Mutational analysis of a minibinder against a PilZ domain-containing protein

The starting design was a 63-residue minibinder that lay with two helices against a PilZ domain-containing protein from Solirubrobacterales. All structures and changes in binding described here came from computation, not experiment.

Target: MSVMAQSRAPKADVALSCILRRSVGSPIPAQTLEVGPRGMQVRSQRPLSLDETVGFELPDLGIRVCGRARVLRVDRSTVYALRFEGLPDPMIRRLHALATSRR

Starting design: SPSSAREERAFRAYKEMIAEIRALPPEERRSQARSFLNYVSNHPPLRPAQRRELEAELRELMQ

Co-folded model of the target and the binder:
Amino acid sequence: MSVMAQSRAPKADVALSCILRRSVGSPIPAQTLEVGPRGMQVRSQRPLSLDETVGFELPDLGIRVCGRARVLRVDRSTVYALRFEGLPDPMIRRLHALATSRR
Amino acid sequence: SPSSAREERAFRAYKEMIAEIRALPPEERRSQARSFLNYVSNHPPLRPAQRRELEAELRELMQ
């Protein structure tokens, strides 16, 4: 069960290019698997730690959507559930609408 | 330049989002304006003048 389904919140199964950023090191390429109003599930090219907060960037939505997210769960070896932190509601609505239009 | 075009697109999108916040009931408008103010301050690309304009609008909405 994805983090997006636990509260009956809407989600979109959509593959978007994603860049994850730590305070040190190279940007981490990733790809979304699901995007919802409270977070996203991503496949990451590098390991993430539980409870880690990372910066994220979604460049392919007409505008660049940036923010921070916390790793809530390791769903499997390369797949992580991330919860958005501090993303404003209008940005969340735009992100979800854009992700849904891409399905 | 590509950087300049990206900054203008972001600015227009942010103005559209502020318009959405302005249309909210007062308490929700103040809360969302505060949240978006923090976002704008921390998420370039915006020119300094563009950022200052958006921040001023958002501060007004927090009143």

On the binder's first helix, Arg9 hydrogen-bonded to the backbone of target Gly62, Ala13 rested on target Ile63, and Arg6 lay near target Arg64. Further along, Glu16, Met17, Glu20 and Ile21 faced a target helix bearing Pro90, Met91, Arg93 and Arg94. The second helix placed Gln32 at target Asp89, Phe36 at target Pro88 and Tyr39 at the target strand containing Cys66, which the binder's loop residue His43 also touched. Each design was made by mutating the baseline, the best binder up to that point, and was compared with it.

(1) Met17Leu gave a poorer predicted binder. The methionine, on the first helix, had packed against target Pro90, Met91 and Arg94, whereas the mutant could not be placed reliably on the target. Leucine is also hydrophobic, so its shorter, branched shape may have been the difficulty.

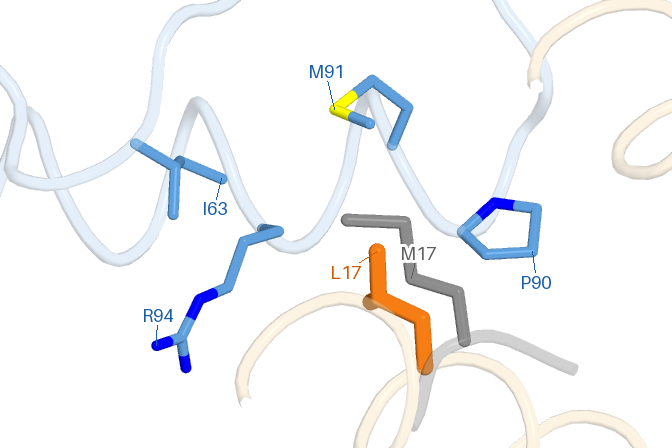
Met17Leu beside target Ile63, Pro90, Met91 and Arg94, with the old side chain gray, the new one orange and the target's residues blue. Here and below, any dashes link polar atoms that lie close in one sampled model; the text goes by what most predictions agree on, which may be fewer bonds.

(2) Glu16Tyr was predicted to be damaging. The glutamate had formed a salt bridge with target Arg94, and no dependable binding mode emerged for the mutant. A bulky, neutral ring was probably a poor substitute for an acid beside this arginine.

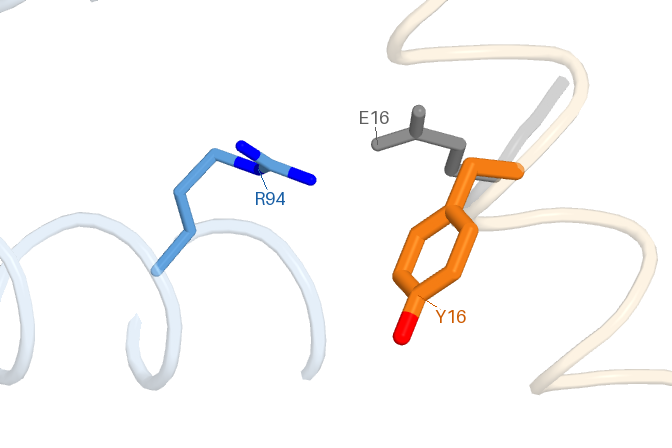
Glu16Tyr and target Arg94, overlaid on the baseline pose.

(3) With Glu16Lys and Glu20Gln, predicted affinity decreased. These first-helix glutamates had paired with target Arg94 and Arg93, respectively. Reversing one charge and neutralizing the other plausibly made the helix less attractive to the arginines, although the new arrangement was uncertain and the two effects could not be separated.

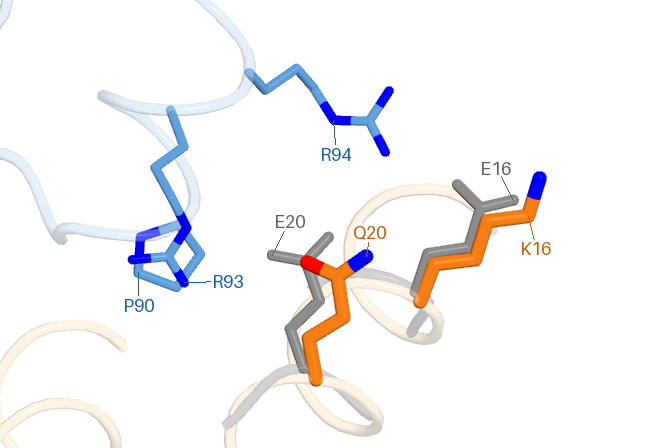
Glu16Lys and Glu20Gln with target Pro90, Arg93 and Arg94, overlaid on the baseline pose.

(4) The predicted effect of Tyr39Leu was negative. From the second helix, the tyrosine had hydrogen-bonded to the backbone of target Cys66 and packed against Cys66, Leu87, Pro88 and Met91. The mutant's position was unresolved, but leucine may have been too short to span this patch.

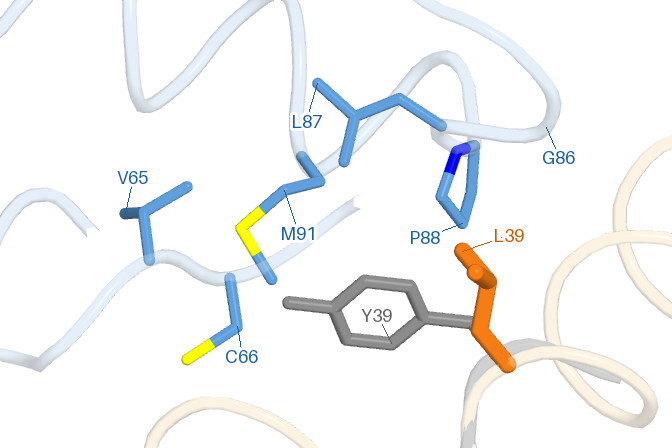
Tyr39Leu near target Cys66, Leu87, Pro88 and Met91, overlaid on the baseline pose.

(5) Glu16Leu, Met17Ala and Ser35Ala together lowered predicted affinity. The design, which had no clear docking position, gave up the acid facing target Arg94 and most of the side chain covering target Pro90 and Met91. Ser35, on the second helix, had only grazed target Gly86 and Pro88, so the first two mutations were the likelier causes.

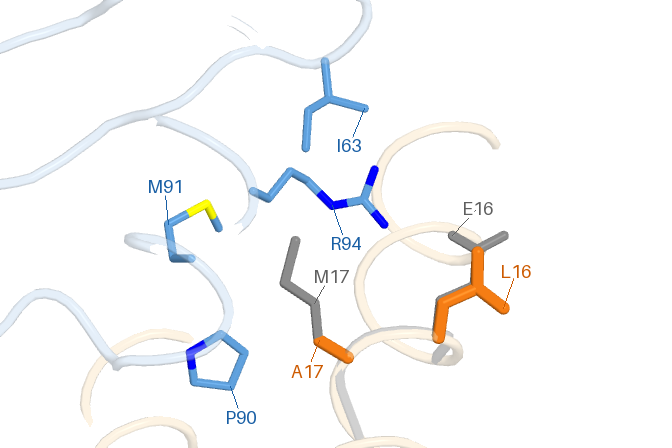
Glu16Leu and Met17Ala with target Ile63, Pro90, Met91 and Arg94, overlaid on the baseline pose.

(6) The design carrying Tyr14Ile and Phe36Tyr was a poorer predicted binder. Tyr14, on the first helix, had brushed target Met91, and Phe36 had rested on target Pro88. A lost ring or a hydroxyl added near a nonpolar contact could each have been responsible, and the modelled complex was too uncertain to distinguish them.

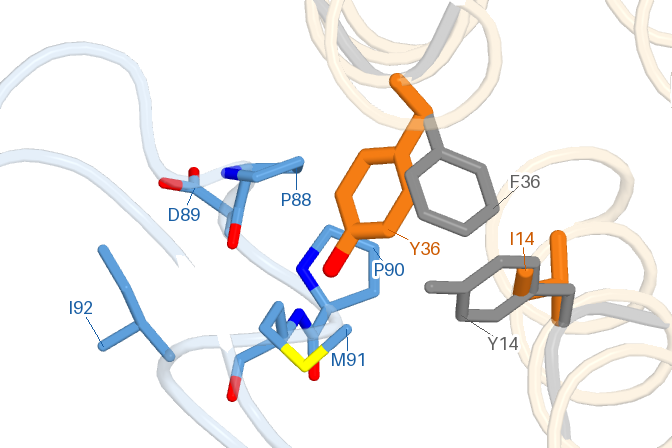
Tyr14Ile and Phe36Tyr beside target residues Pro88 to Ile92, overlaid on the baseline pose.

(7) Tyr39Gln was predicted to be damaging. No trustworthy placement was obtained. Glutamine can form hydrogen bonds, but its polar amide presumably made a poor cover for target Leu87, Pro88 and Met91, where the ring had lain.

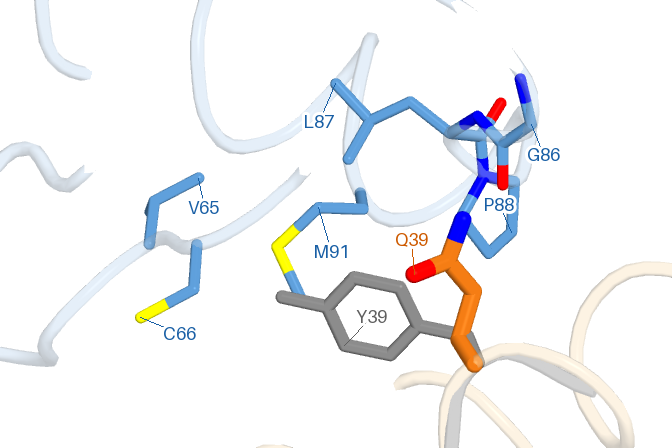
Tyr39Gln near target Cys66, Leu87, Pro88 and Met91, overlaid on the baseline pose.

(8) For Arg9Leu, Glu20Tyr and Tyr39Ile, the predicted effect was negative. The replaced side chains had supplied hydrogen bonds to the target backbone at Gly62 and Cys66 and the salt bridge to target Arg93. The new ones were ill equipped to restore these, and the binder's orientation became uncertain, with no single mutation identifiable as the cause.

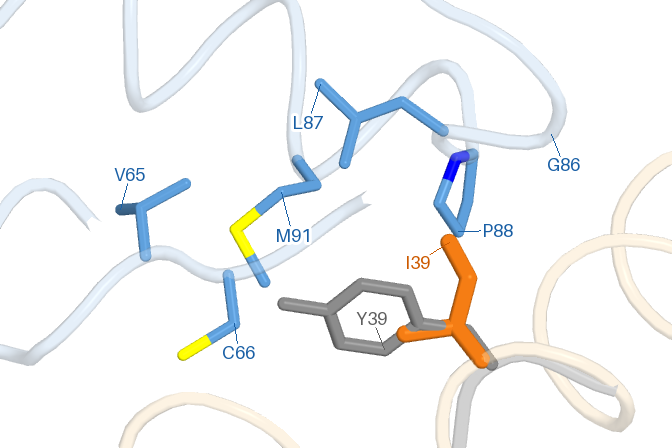
Tyr39Ile near target Cys66, Leu87, Pro88 and Met91, overlaid on the baseline pose.

(9) Arg6Glu gave a better predicted binder. The arginine, early in the first helix, had held a positive charge close to target Arg64, whereas the glutamate formed a salt bridge with it. Exchanging repulsion for attraction was the likely explanation, and this design became the baseline.

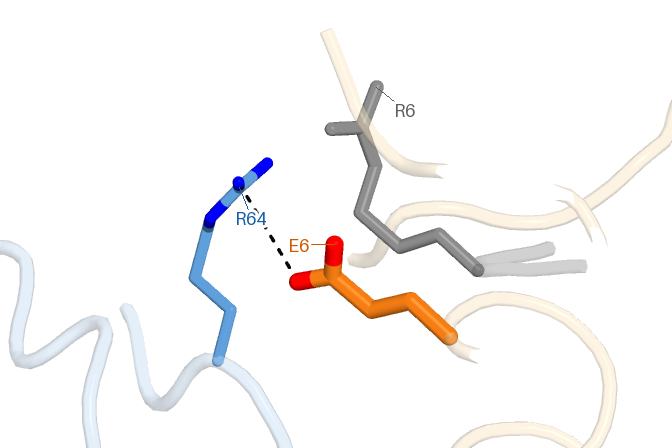
Arg6Glu and target Arg64.

(10) Ala10Glu and Tyr39Met left predicted affinity about the same. Ala10 had scarcely reached target Ile63, while Glu10 packed against target Arg64, paired with its charge and hydrogen-bonded to its backbone. Met39 still covered target Cys66, Pro88 and Met91 but lost the hydrogen bond and the Leu87 contact, and binder Ser35 settled against Pro88. A long, flexible hydrophobic chain seemed to fill part of the tyrosine's role, with gains at position 10 perhaps offsetting the remainder. Neither mutation was kept.

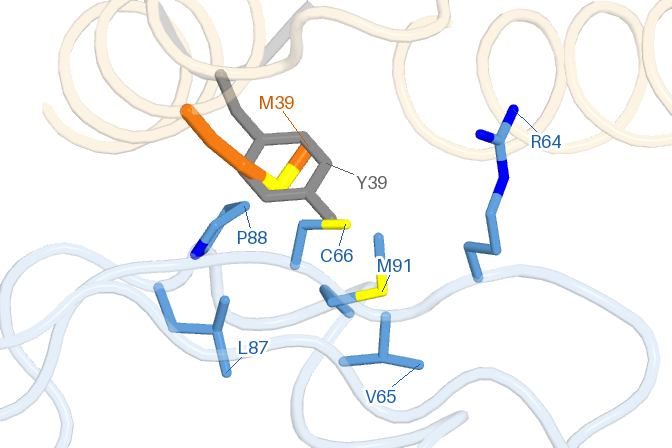
Tyr39Met with target Arg64, Cys66, Leu87, Pro88 and Met91.

(11) Ala10Ser with Phe36Leu was predicted to be advantageous. Serine, like alanine, only skimmed target Ile63, and leucine preserved the packing on target Pro88. Elsewhere, binder Ala13 gained contact with target Arg94 and Ser35 with Pro88, while Gln32 lost its hydrogen bonds and packing at target Asp89. The smaller residue at position 36 may have let the helices settle differently, though its contribution was not isolated. Both mutations entered the baseline.

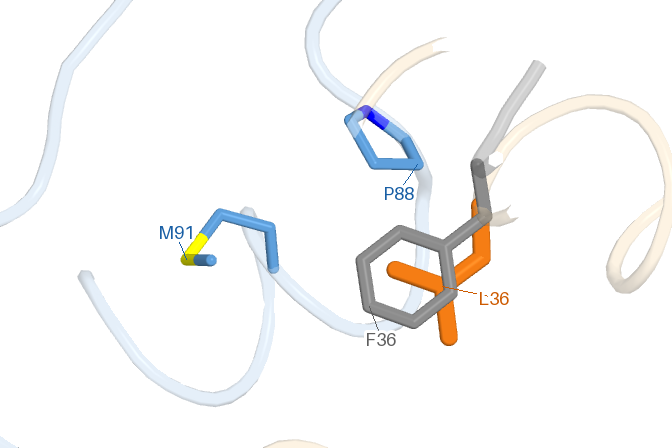
Phe36Leu with target Pro88 and Met91.

(12) Glu8Asp and Glu16Asp were predicted to be tolerated, with no clear gain, and were not retained. Position 8 made no lasting target contact in either form. The shorter Asp16 hardly reached target Arg94, so the salt bridge was lost. Binder Ala13 also left Arg94 and Tyr39 left target Leu87, while Gln32 again packed on target Asp89. The bridge itself thus appeared dispensable here, although a nearby negative charge may still have helped.

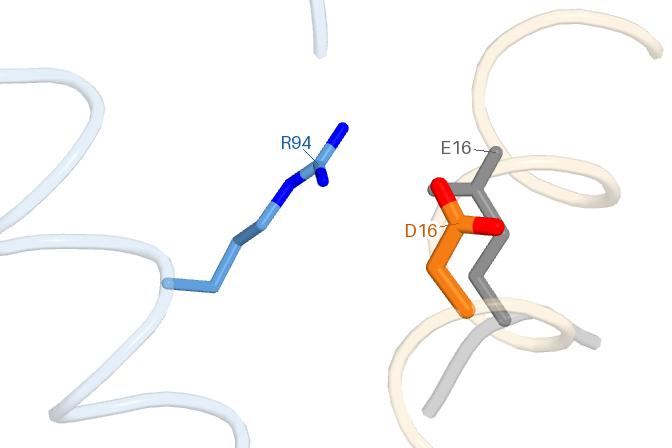
Glu16Asp and target Arg94.

(13) With Glu6Gly and Met17Phe, predicted affinity decreased sharply. No reliable complex was obtained. Glycine removed the charge partner of target Arg64 and tends to destabilize helices, while a rigid ring may have fitted poorly where methionine had lain across target Pro90, Met91 and Arg94. Either could have contributed.

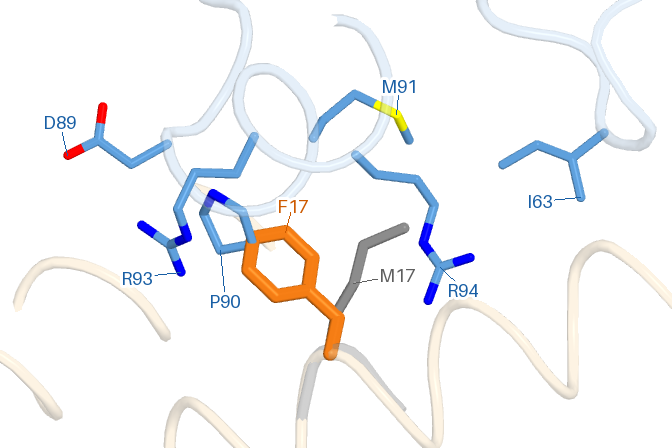
Met17Phe near target Ile63, Pro90, Met91 and Arg94, overlaid on the baseline pose.

(14) The predicted effect of Tyr14Phe, His43Tyr and Pro45Val was positive. Phe14 packed on target Met91, as the tyrosine had in the baseline. In the binder's loop, His43 had touched target Cys66, whereas Tyr43 packed against target Arg64 and hydrogen-bonded to its backbone. Val45 also met Arg64, where the proline had made no stable contact. These additions around the arginine's long side chain plausibly outweighed the loss of binder Met17 from target Arg94 and of Ser35 from target Pro88. All three mutations were carried forward.

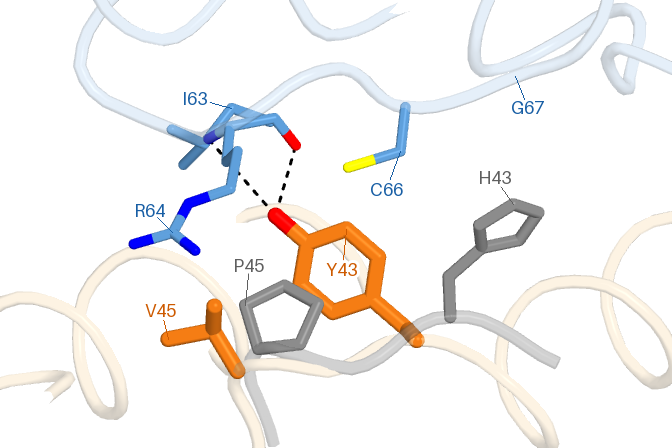
His43Tyr and Pro45Val with target Ile63, Arg64, Cys66 and Gly67.

(15) Glu6Ile with Tyr39Phe gave a much poorer predicted binder. Isoleucine could not pair with the charge of target Arg64, and phenylalanine lacked the hydroxyl for bonding to the backbone of target Cys66. The binding geometry became uncertain, and because the mutations came together, the cost of the hydroxyl alone remained unknown.

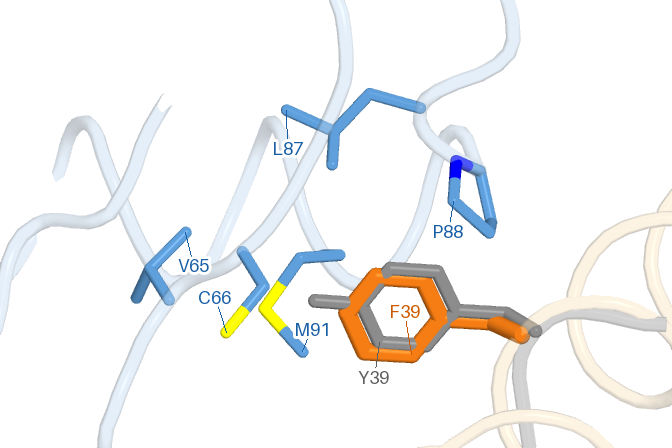
Tyr39Phe near target Cys66, Leu87, Pro88 and Met91, overlaid on the baseline pose.

(16) Glu7Leu and Ile21Val increased predicted affinity. Both lay on the first helix. Position 7 had no steady contact with the target before or after, and Val21 only grazed target Pro90, against which the isoleucine had packed. The contacts did not explain the gain, but the design became the baseline.

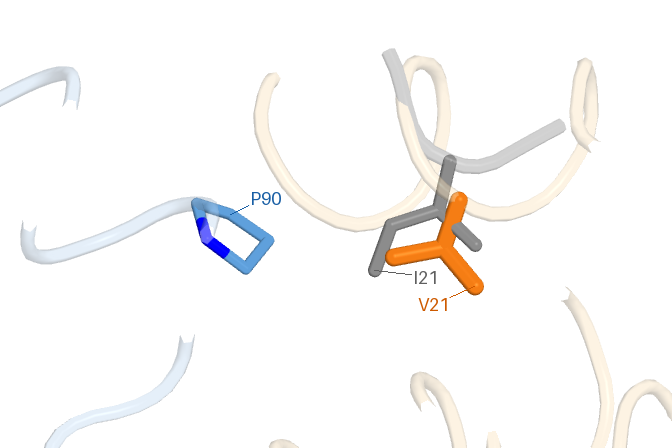
Ile21Val and target Pro90.

(17) Ser10Tyr with Ala13Leu was predicted to be severely damaging. Unlike the serine, Tyr10 packed on target Ile63 and hydrogen-bonded to the backbone of target Arg64. Leu13 kept the alanine's contacts with Ile63 and target Arg94, and binder Met17 and Glu20 gained packing and a salt bridge, respectively, with Arg94. These added contacts did not account for the decline, although two larger side chains on neighboring helical turns may have crowded the interface.

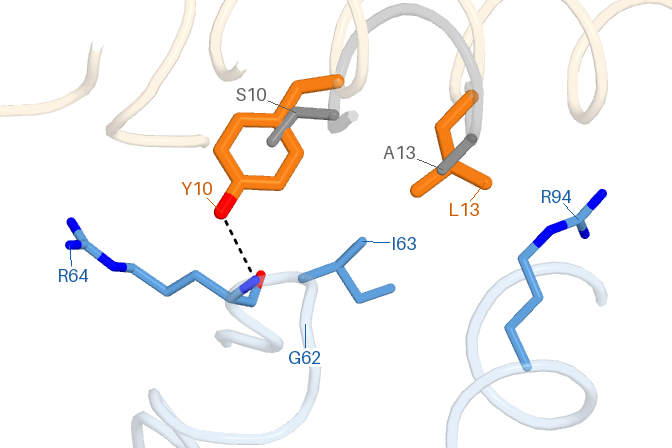
Ser10Tyr and Ala13Leu with target Gly62, Ile63, Arg64 and Arg94.

Design 16 was the best overall, a far better predicted binder than the starting design, with a confidently modelled interface. It carried Arg6Glu, Glu7Leu, Ala10Ser, Tyr14Phe, Ile21Val, Phe36Leu, His43Tyr and Pro45Val.

Final design: SPSSAELERSFRAFKEMIAEVRALPPEERRSQARSLLNYVSNYPVLRPAQRRELEAELRELMQ

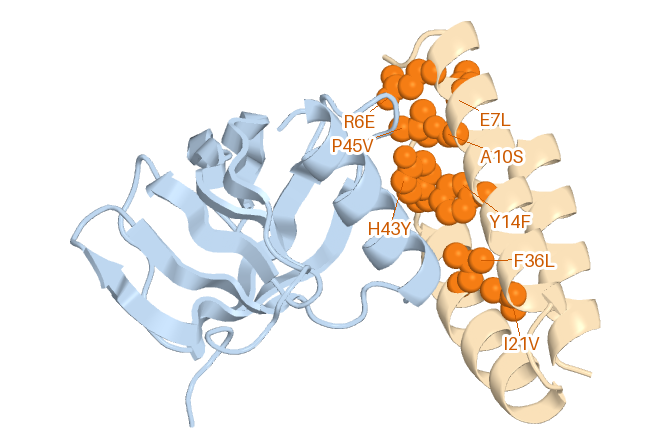
The final complex, with the target pale blue, the binder pale orange and side chains that differ from the start as orange spheres.

The predictions favored a binder with a hydrophobic center flanked by acids facing the target's arginines. At the center, binder Met17 covered target Pro90 and Met91, and Tyr39 spanned target Cys66, Leu87, Pro88 and Met91 while bonding to the backbone. Phe14 and Leu36 added nonpolar packing. Target Arg64 was best served by an acid at position 6, the only improvement isolated by a single mutation, together with Tyr43 and Val45 in the loop. Target Arg94 and Arg93 were matched by acids at positions 16 and 20, with aspartate tolerated at 16. Arg9 and Gln32 provided hydrogen bonds to target Gly62 and Asp89.

The predictions disfavored a positive charge beside target Arg64, tyrosine at position 16, leucine at 17, and leucine or glutamine at 39. On the weaker evidence of combined mutations, they also argued against removing the flanking acids or placing bulky residues at both 10 and 13.